The target was a nucleic acid-binding protein from Leptolyngbya.

Target sequence: MIIVSNTTPLSELAKIDRLDLLHSLFTTILIPPAVYAELTTGDHPATIAIPVATWIETRSMNQVERIEQLLQSPGLDRGECAAIALAEELKADRLLMDERAGRKLAQTLGLPTIGTIGILLLAKEEGIVSEITPLLNDLIDHGTWISPAFYQQVLQMAGEK

Starting nanobody, numbered sequentially rather than by an antibody scheme: EVQLVESGGGLVQAGGSLRLFCAASGFRFNLYGMAWLRQAPGKRREWVADIDAFGDTNYADSVKDRFTISRDNAKNTVSLQMNSLKPEDTAIYFCARGSFPLLPGPLILTSKYAYWGQGTQVTVSS

Structure prediction before any mutation:
């Protein structure tokens, strides 16, 4: 199983100190160097958590020109394009990505995506966590905005109300 | 065990409408994407429409704007409303489940499907 991640799912789970969910679900996560740089630059929890997570491995791409081609798509930044390009080159089984434009492009390329909320739902389905409500509330408490309608939809999907 | 049971097929005149239903059991329905496929006589099974666990839908170009896929998580059903039917829509229609939970729309179709129904025949007369 080959799993590639963009920045946002890793930074979101690091904010609530639950990167462990990705290790339990996927064992090893591959990231491009541009994503590693984004995660380790600045003053946030990912800068501490990511370098010590030995199961998150940086992978260089063979086809760096592919990133420039993908950057021609509107609404994408370099980290997103690097993650998509790496996932495409490796024929990844999953691409962890939250951004709508990036997910849309990945889907047209045949790349299976999952976002942070989907990761929480999957962790409960696999029995790694018993409830996602406290995790979802922790994300909200740390600045993640979730509409009330989507919050209720997610809890219903999880069987938690 | 996973079970998918299709119903609602029949004979209809061109330009008519039908609504197909798929009753699902044996798995956590609300976490899986669902799809409709069809197989015309002498042809390969082809994708028609899918709906992911969050309710996002996708359609084959040949049925876009005529067919509507929907799901009811309370009843564990997926349905396909088929309007403006054409003779080329004549096929056996199959309900399918995505291979993994929380797969996005089109990728439900690129994975090996688990589908368990016998299908339901739709015949559109000219």
């Amino acid at each position: 199983m080959i799993i590639v991640s963009n920045t946002t799912p890793l930074s979101e789970l690091a904010k609530i100190d639950r990167l462990d969910l990705l290790h339990s679900l996927f064992t090893t996560i591959l990231i491009p160097p541009a994503v590693y740089a984004e995660l380790t630059t600045g003053d946030h929890p990912a800068t501490i958590a990511i370098p010590v997570a030995t199961w998150i491995e940086t992978r260089s791409m063979n086809q760096v020109e592919r990133i420039e081609q993908l950057l021609q798509s509107p609404g994408l930044d370099r980290g997103e394009c690097a993650a998509i390009a790496l996932a495409e080159e490796l024929k990844a089984d999953r691409l962890l990505m939250d951004e709508r434009a990036g997910r849309k492009l990945a889907q047209t390329l045949g790349l299976p995506t999952i976002g942070t909320i989907g990761i929480l739902l999957l962790a409960k389905e696999e029995g790694i966590v018993s409830e996602i409500t406290p995790l979802l509330n922790d994300l909200i408490d740390h600045g993640t905005w979730i509409s009330p309608a989507f919050y209720q939809q997610v809890l219903q999907m999880a069987g938690e109300k | 065990e996973v079970q998918l049971v299709e119903s609602g097929g029949g004979l209809v005149q061109a330009g008519g409408s039908l609504r197909l239903f798929c009753a699902a059991s044996g798995f956590r329905f609300n976490l899986y994407g669902m799809a409709w496929l069809r197989q015309a006589p002498g042809k390969r099974r082809e994708w028609v429409a899918d709906i992911d666990a969050f309710g996002d839908t996708n359609y084959a170009d040949s049925v876009k704007d005529r067919f509507t896929i929907s799901r009811d998580n309370a009843k564990n059903t997926v349905s396909l409303q088929m309007n403006s039917l054409k003779p080329e829509d004549t096929a056996i229609y199959f309900c399918a489940r995505g291979s993994f939970p929380l797969l996005p729309g089109p990728l439900i179709l690129t994975s090996k499907y688990a589908y368990w129904g016998q299908g339901t025949q739709v015949t559109v007369s000219s």

Nothing was measured in a laboratory: every structure and every outcome was a computational prediction.

When p.Arg28Glu was modeled, the complex with the target was destabilized relative to the starting design. Arg28, in the binder's CDR1, had rested against target Glu125 and formed a salt bridge with it. The variant could not be placed reliably on the target, plausibly because glutamate turned that attraction into repulsion. The starting sequence remained the working design.

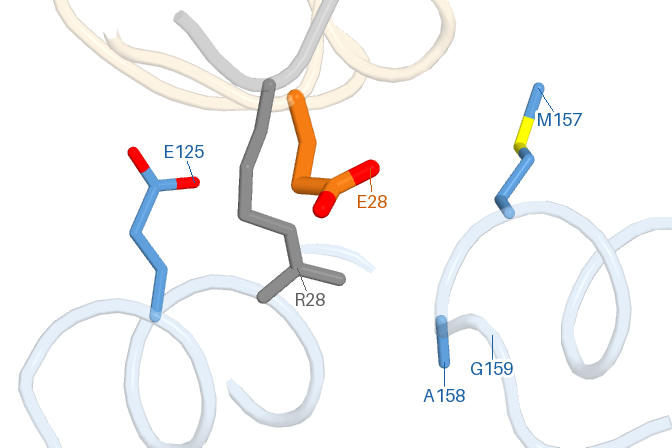
The p.Arg28Glu change near target Glu125 and Met157, with the old side chain in gray, the new one in orange and target residues in blue. These views use one predicted model apiece and draw its polar contacts as dashes; the text counts only contacts that most of the models share.

All told, the p.Phe54Leu variant was predicted to bind the target more weakly. In CDR2, Phe54 had nestled against target Leu121, Phe150 and Met157, while its backbone hydrogen-bonded to target Gln153. Leucine gave no dependable binding geometry, suggesting that this hydrophobic patch needed a larger or flatter side chain. Phe54 was kept.

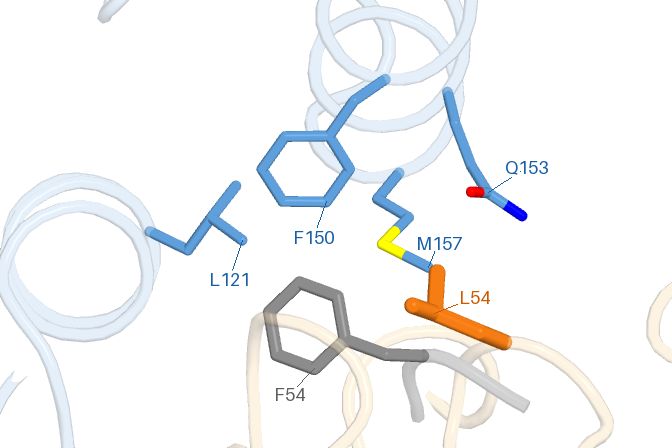
The p.Phe54Leu change beside target Leu121, Phe150, Gln153 and Met157.

If p.Leu31Gln were made, the prediction indicated, binding would probably be compromised. Leu31 of CDR1 had leaned on target Glu125 and Met157. With glutamine the binder's placement became uncertain, perhaps because a polar amide was a poor partner for methionine. Leucine stayed.

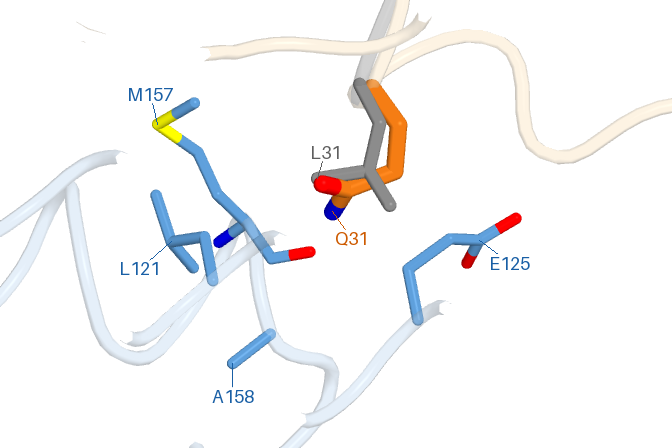
The p.Leu31Gln variant laid onto the earlier pose, with target Leu121, Glu125 and Met157.

The p.Leu107Met change hurt predicted binding. Leu107, in CDR3, had lain along the target loop of Gly110, Leu111 and Pro112, and the variant yielded no trustworthy complex. Methionine is also hydrophobic, so leucine's branched shape and lower flexibility may have been what mattered. The change was dropped.

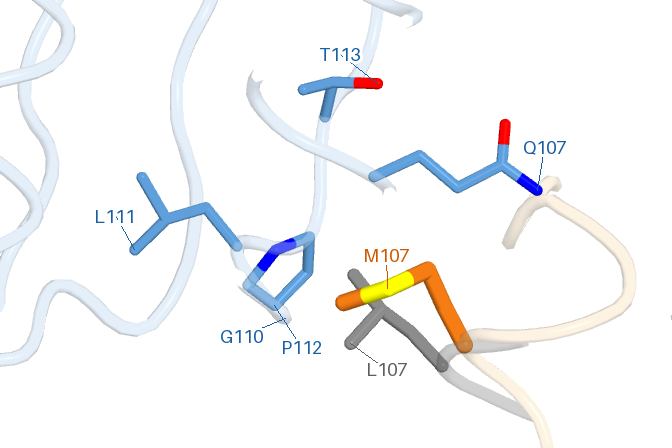
The p.Leu107Met change beside target Gly110, Leu111 and Pro112.

For p.Pro104Gln, the computed call was better binding. Pro104 of CDR3 had touched target Gln107, Pro112 and Thr113. In a shifted pose, glutamine lay against target Arg103, hydrogen-bonded through its backbone with target Thr113, and reached the backbone of target Gly115 with its side chain. Proline has neither a backbone NH nor a polar side chain, and gaining these probably outweighed two losses: the bond from binder Pro101 to target Arg94, and the contact of binder Leu107 with target Pro112. This variant became the working design.

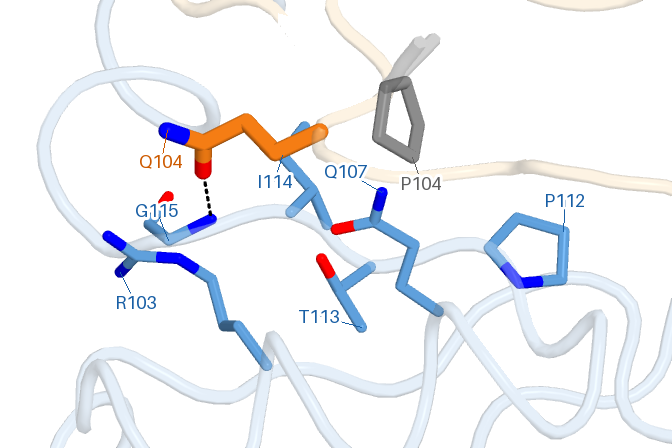
The p.Pro104Gln change among target Arg103, Gln107, Thr113 and Gly115.

On this new background, p.Phe54Leu rendered the binder far less potent in predicted binding. The ring had still covered target Leu121, Phe150 and Met157, and leucine again left the binding mode unresolved. The new CDR3 hydrogen bonds apparently could not substitute for that packing, and the change was rejected.

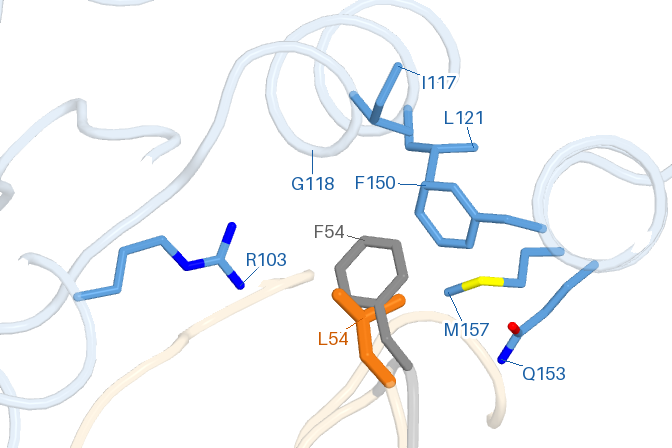
The p.Phe54Leu change with target Ile117, Leu121, Phe150 and Met157.

When p.Leu102Asp was modeled, the complex was greatly destabilized. Leu102 of CDR3 had pressed against Leu121 and Leu122 on a target helix. No credible arrangement emerged with aspartate, probably because burying a carboxylate against leucines strips away its water without offering a polar partner. Leu102 was retained.

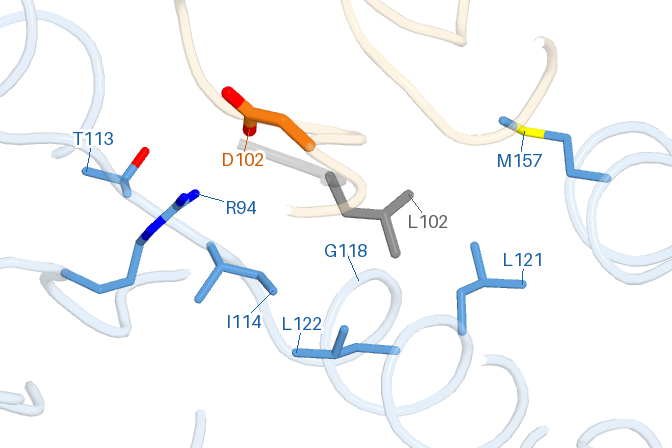
The p.Leu102Asp change facing target Ile114, Gly118, Leu121 and Leu122.

All told, the p.Gln104Asp variant was expected to bind about as well as the working design. Aspartate gave up glutamine's hydrogen bonds to target Thr113 and Gly115, but formed a salt bridge with target Arg103 and a backbone hydrogen bond to target Gln107. Binder Thr110 also came to rest on target Gln107 and Pro112. One set of polar interactions seemed to replace another at similar value, and Gln104 was kept.

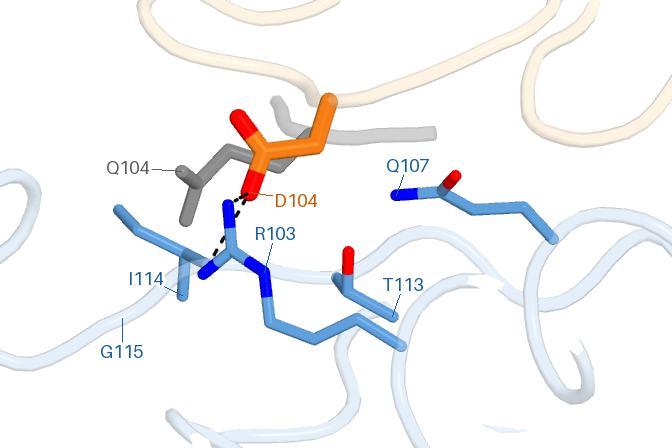
The p.Gln104Asp change among target Arg103, Gln107, Thr113 and Gly115.

If p.Phe54Ser were made, predicted binding would be severely compromised. Without the ring against target Leu121, Phe150 and Met157, the binder found no reliable position. Small, polar serine presumably left that patch uncovered, which, like the leucine results, pointed to a need for a broad nonpolar surface. Phe54 stayed.

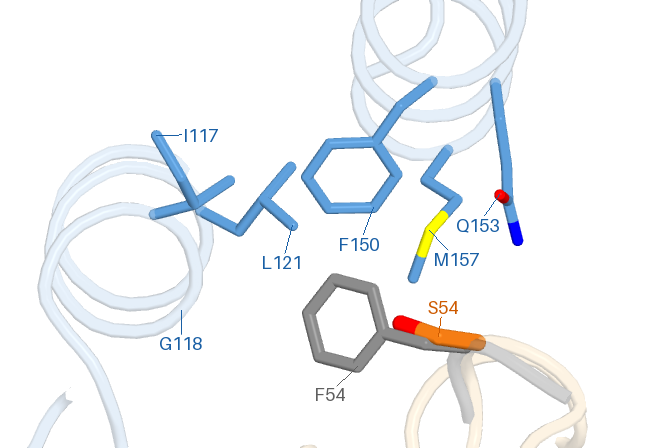
The p.Phe54Ser variant laid onto the earlier pose, with target Leu121, Phe150, Gln153 and Met157.

The p.Leu103Ile change helped binding in the model. Leucine at this CDR3 position had contacted target Pro112; isoleucine kept that contact and also reached Arg94 on a target strand. The two residues are isomers, so the gain probably came from shape, with branching nearer the backbone fitting this surface better. Ile103 joined Gln104 in the working design.

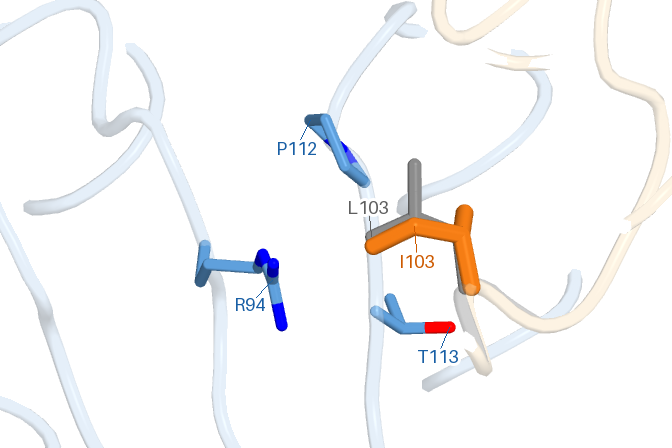
The p.Leu103Ile change beside target Arg94, Pro112 and Thr113.

For p.Pro106Asp, the computed call was much worse binding. Pro106 of CDR3 had sat against target Gln107, and the variant gave no convincing complex. Proline's ring both offers a nonpolar surface and restrains the backbone, so aspartate may have removed a contact and loosened the loop at once. The change was discarded.

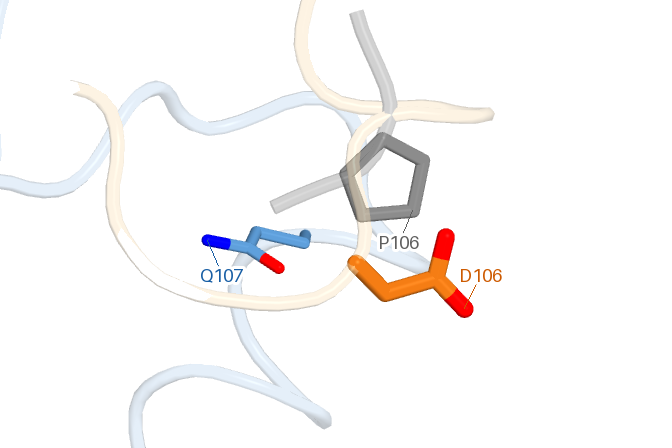
The p.Pro106Asp change next to target Gln107.

In the prediction, p.Pro101Met rendered the binder less potent at binding the target. Pro101 of CDR3 had only grazed target Arg94 and Leu122, whereas methionine reached target Leu121 and Met157. The pose shifted, and binder Phe100 gained contacts with target Arg94, Leu121 and Leu122. However, binder Leu31 lost target Glu125, and binder Phe54 lost both target Leu121 and its hydrogen bond to target Gln153. Methionine seemed to compete for a patch that was already well served, and Pro101 was retained.

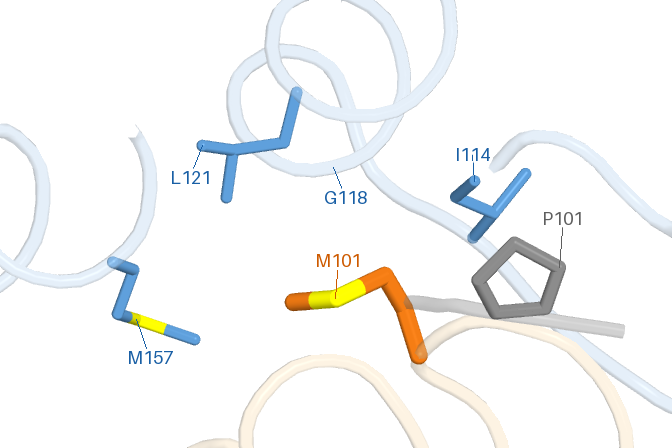
The p.Pro101Met change, with the old binder laid onto the new pose, near target Gly118, Leu121 and Met157.

When p.Thr110Ile was modeled, the complex was essentially unaffected. Thr110 of CDR3 had touched target Pro112, while isoleucine made no lasting contact. Binder Pro101 regained its backbone hydrogen bond to target Arg94, perhaps offsetting that loss. Threonine stayed.

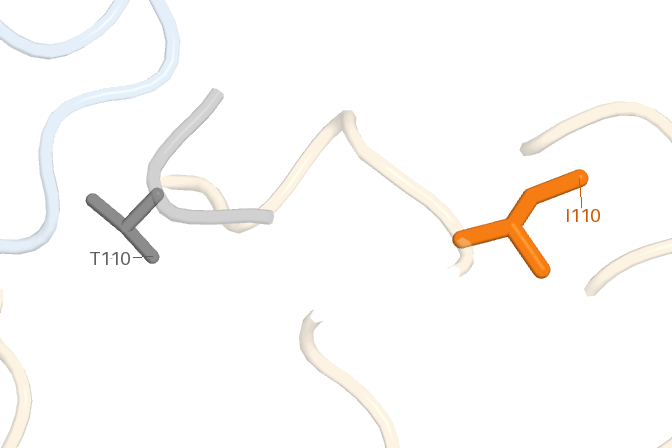
The p.Thr110Ile change, with the old binder laid onto the new pose and no target residue near enough to draw.

All told, the p.Lys112Phe variant was predicted to bind the target more strongly. Lys112 of CDR3 had merely brushed target Asp93, but phenylalanine spread across target Gln107, Gly110, Leu111 and Pro112. Binder Pro106 also met target Lys104, and binder Ile108 met target Thr108. The ring probably gave CDR3 a broad foothold on this largely nonpolar target loop. Phe112 entered the working design.

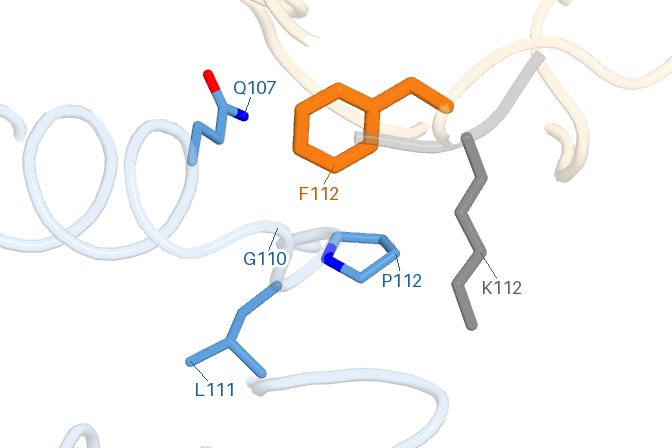
The p.Lys112Phe change, with the old binder laid onto the new pose, beside target Gln107, Gly110, Leu111 and Pro112.

If p.Phe100Tyr were made, predicted binding would be virtually untouched. Either ring at this CDR3 position lay against target Arg94, and tyrosine's extra hydroxyl apparently found no useful partner. Phe100 was kept.

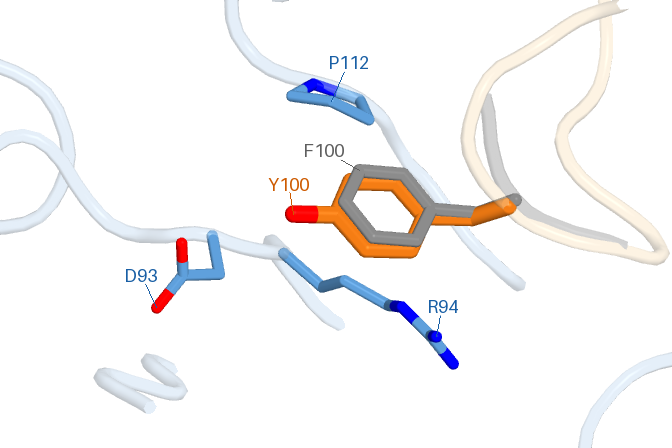
The p.Phe100Tyr change near target Asp93, Arg94 and Pro112.

The p.Thr110Glu change was neutral for computed binding. By then, binder Thr110 had no persistent contact with the target, and glutamate made none either. The position probably faced solvent, which would explain its tolerance of both a charge and, earlier, isoleucine. The working design was unchanged.

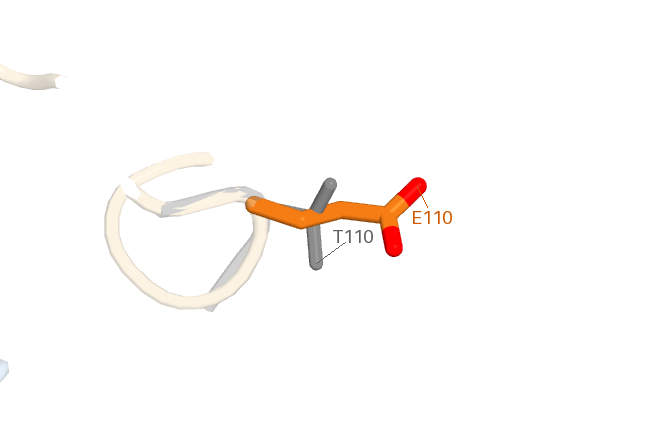
The p.Thr110Glu change, with no target residue near enough to draw.

For p.Leu102Asp on this background, the computed call was again much worse binding. Binder Leu102 had covered target Gly118, Leu121 and Leu122, and aspartate left no dependable complex. Gains elsewhere in CDR3 apparently could not pay for a charge on this hydrophobic helix face, so leucine remained.

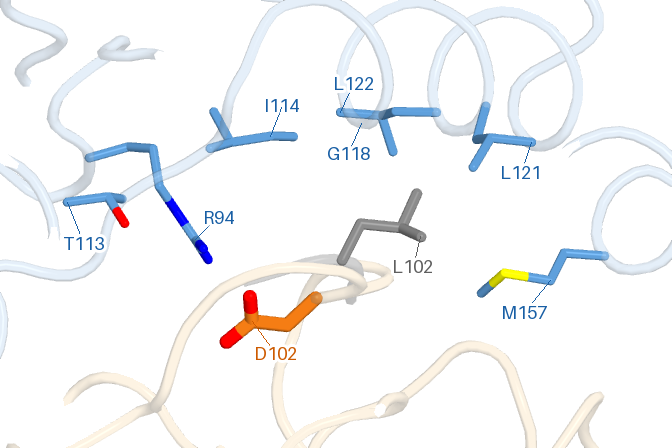
The p.Leu102Asp change facing target Gly118, Leu121 and Leu122.

In the model, p.Pro106Ile rendered the binder less potent at binding the target. Proline had rested on target Lys104 and Gln107; isoleucine made only a backbone hydrogen bond to the latter. Binder Gln104 gained a hydrogen bond to target Thr113 and binder Leu107 regained target Pro112, but binder Phe112 lost target Leu111. Since both a charged and a hydrophobic replacement fared worse, proline's particular shape probably mattered, and it was kept.

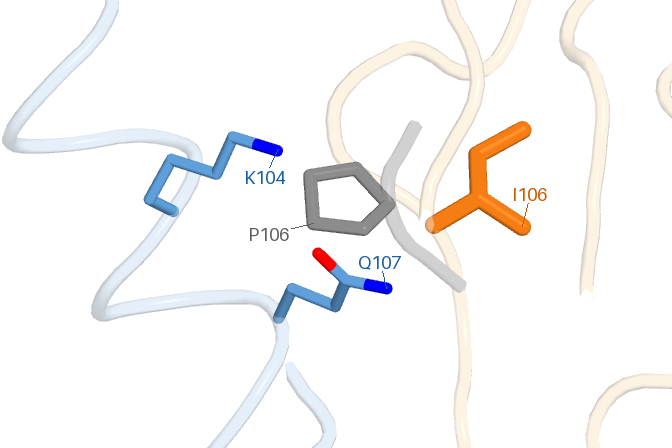
The p.Pro106Ile change beside target Lys104 and Gln107.

The best design overall carried p.Leu103Ile + p.Pro104Gln + p.Lys112Phe. It was predicted to bind far better than the starting nanobody, although confidence in its modeled interface was only moderate.

Final sequence: EVQLVESGGGLVQAGGSLRLFCAASGFRFNLYGMAWLRQAPGKRREWVADIDAFGDTNYADSVKDRFTISRDNAKNTVSLQMNSLKPEDTAIYFCARGSFPLIQGPLILTSFYAYWGQGTQVTVSS

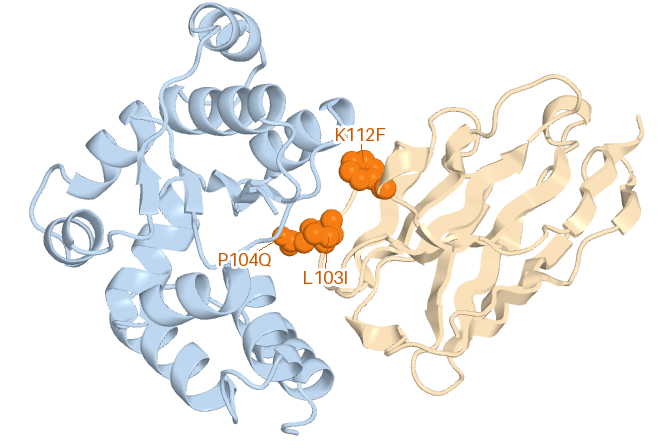
The whole final complex, with the target in pale blue, the binder in pale orange and the side chains that differ from the start as orange spheres.

The predictions favored a binder that covered the target's hydrophobic helix surfaces with an aromatic ring at position 54 and leucines at 31 and 102, flanked by Arg28 paired with target Glu125. In CDR3, they favored isoleucine at 103 against target Arg94 and Pro112, a polar residue with a free backbone NH at 104 near target Arg103, proline at 106, and phenylalanine at 112 on the target loop from Gly110 to Pro112. Binder position 110 tolerated varied chemistry, position 100 accepted either ring tested, and position 107 preferred leucine to methionine in the starting design. The predictions disfavored an acid facing target Glu125, polar or smaller side chains on the hydrophobic patch, replacing binder Pro106, and a long side chain at 101 that intruded on the surface used by binder Phe54.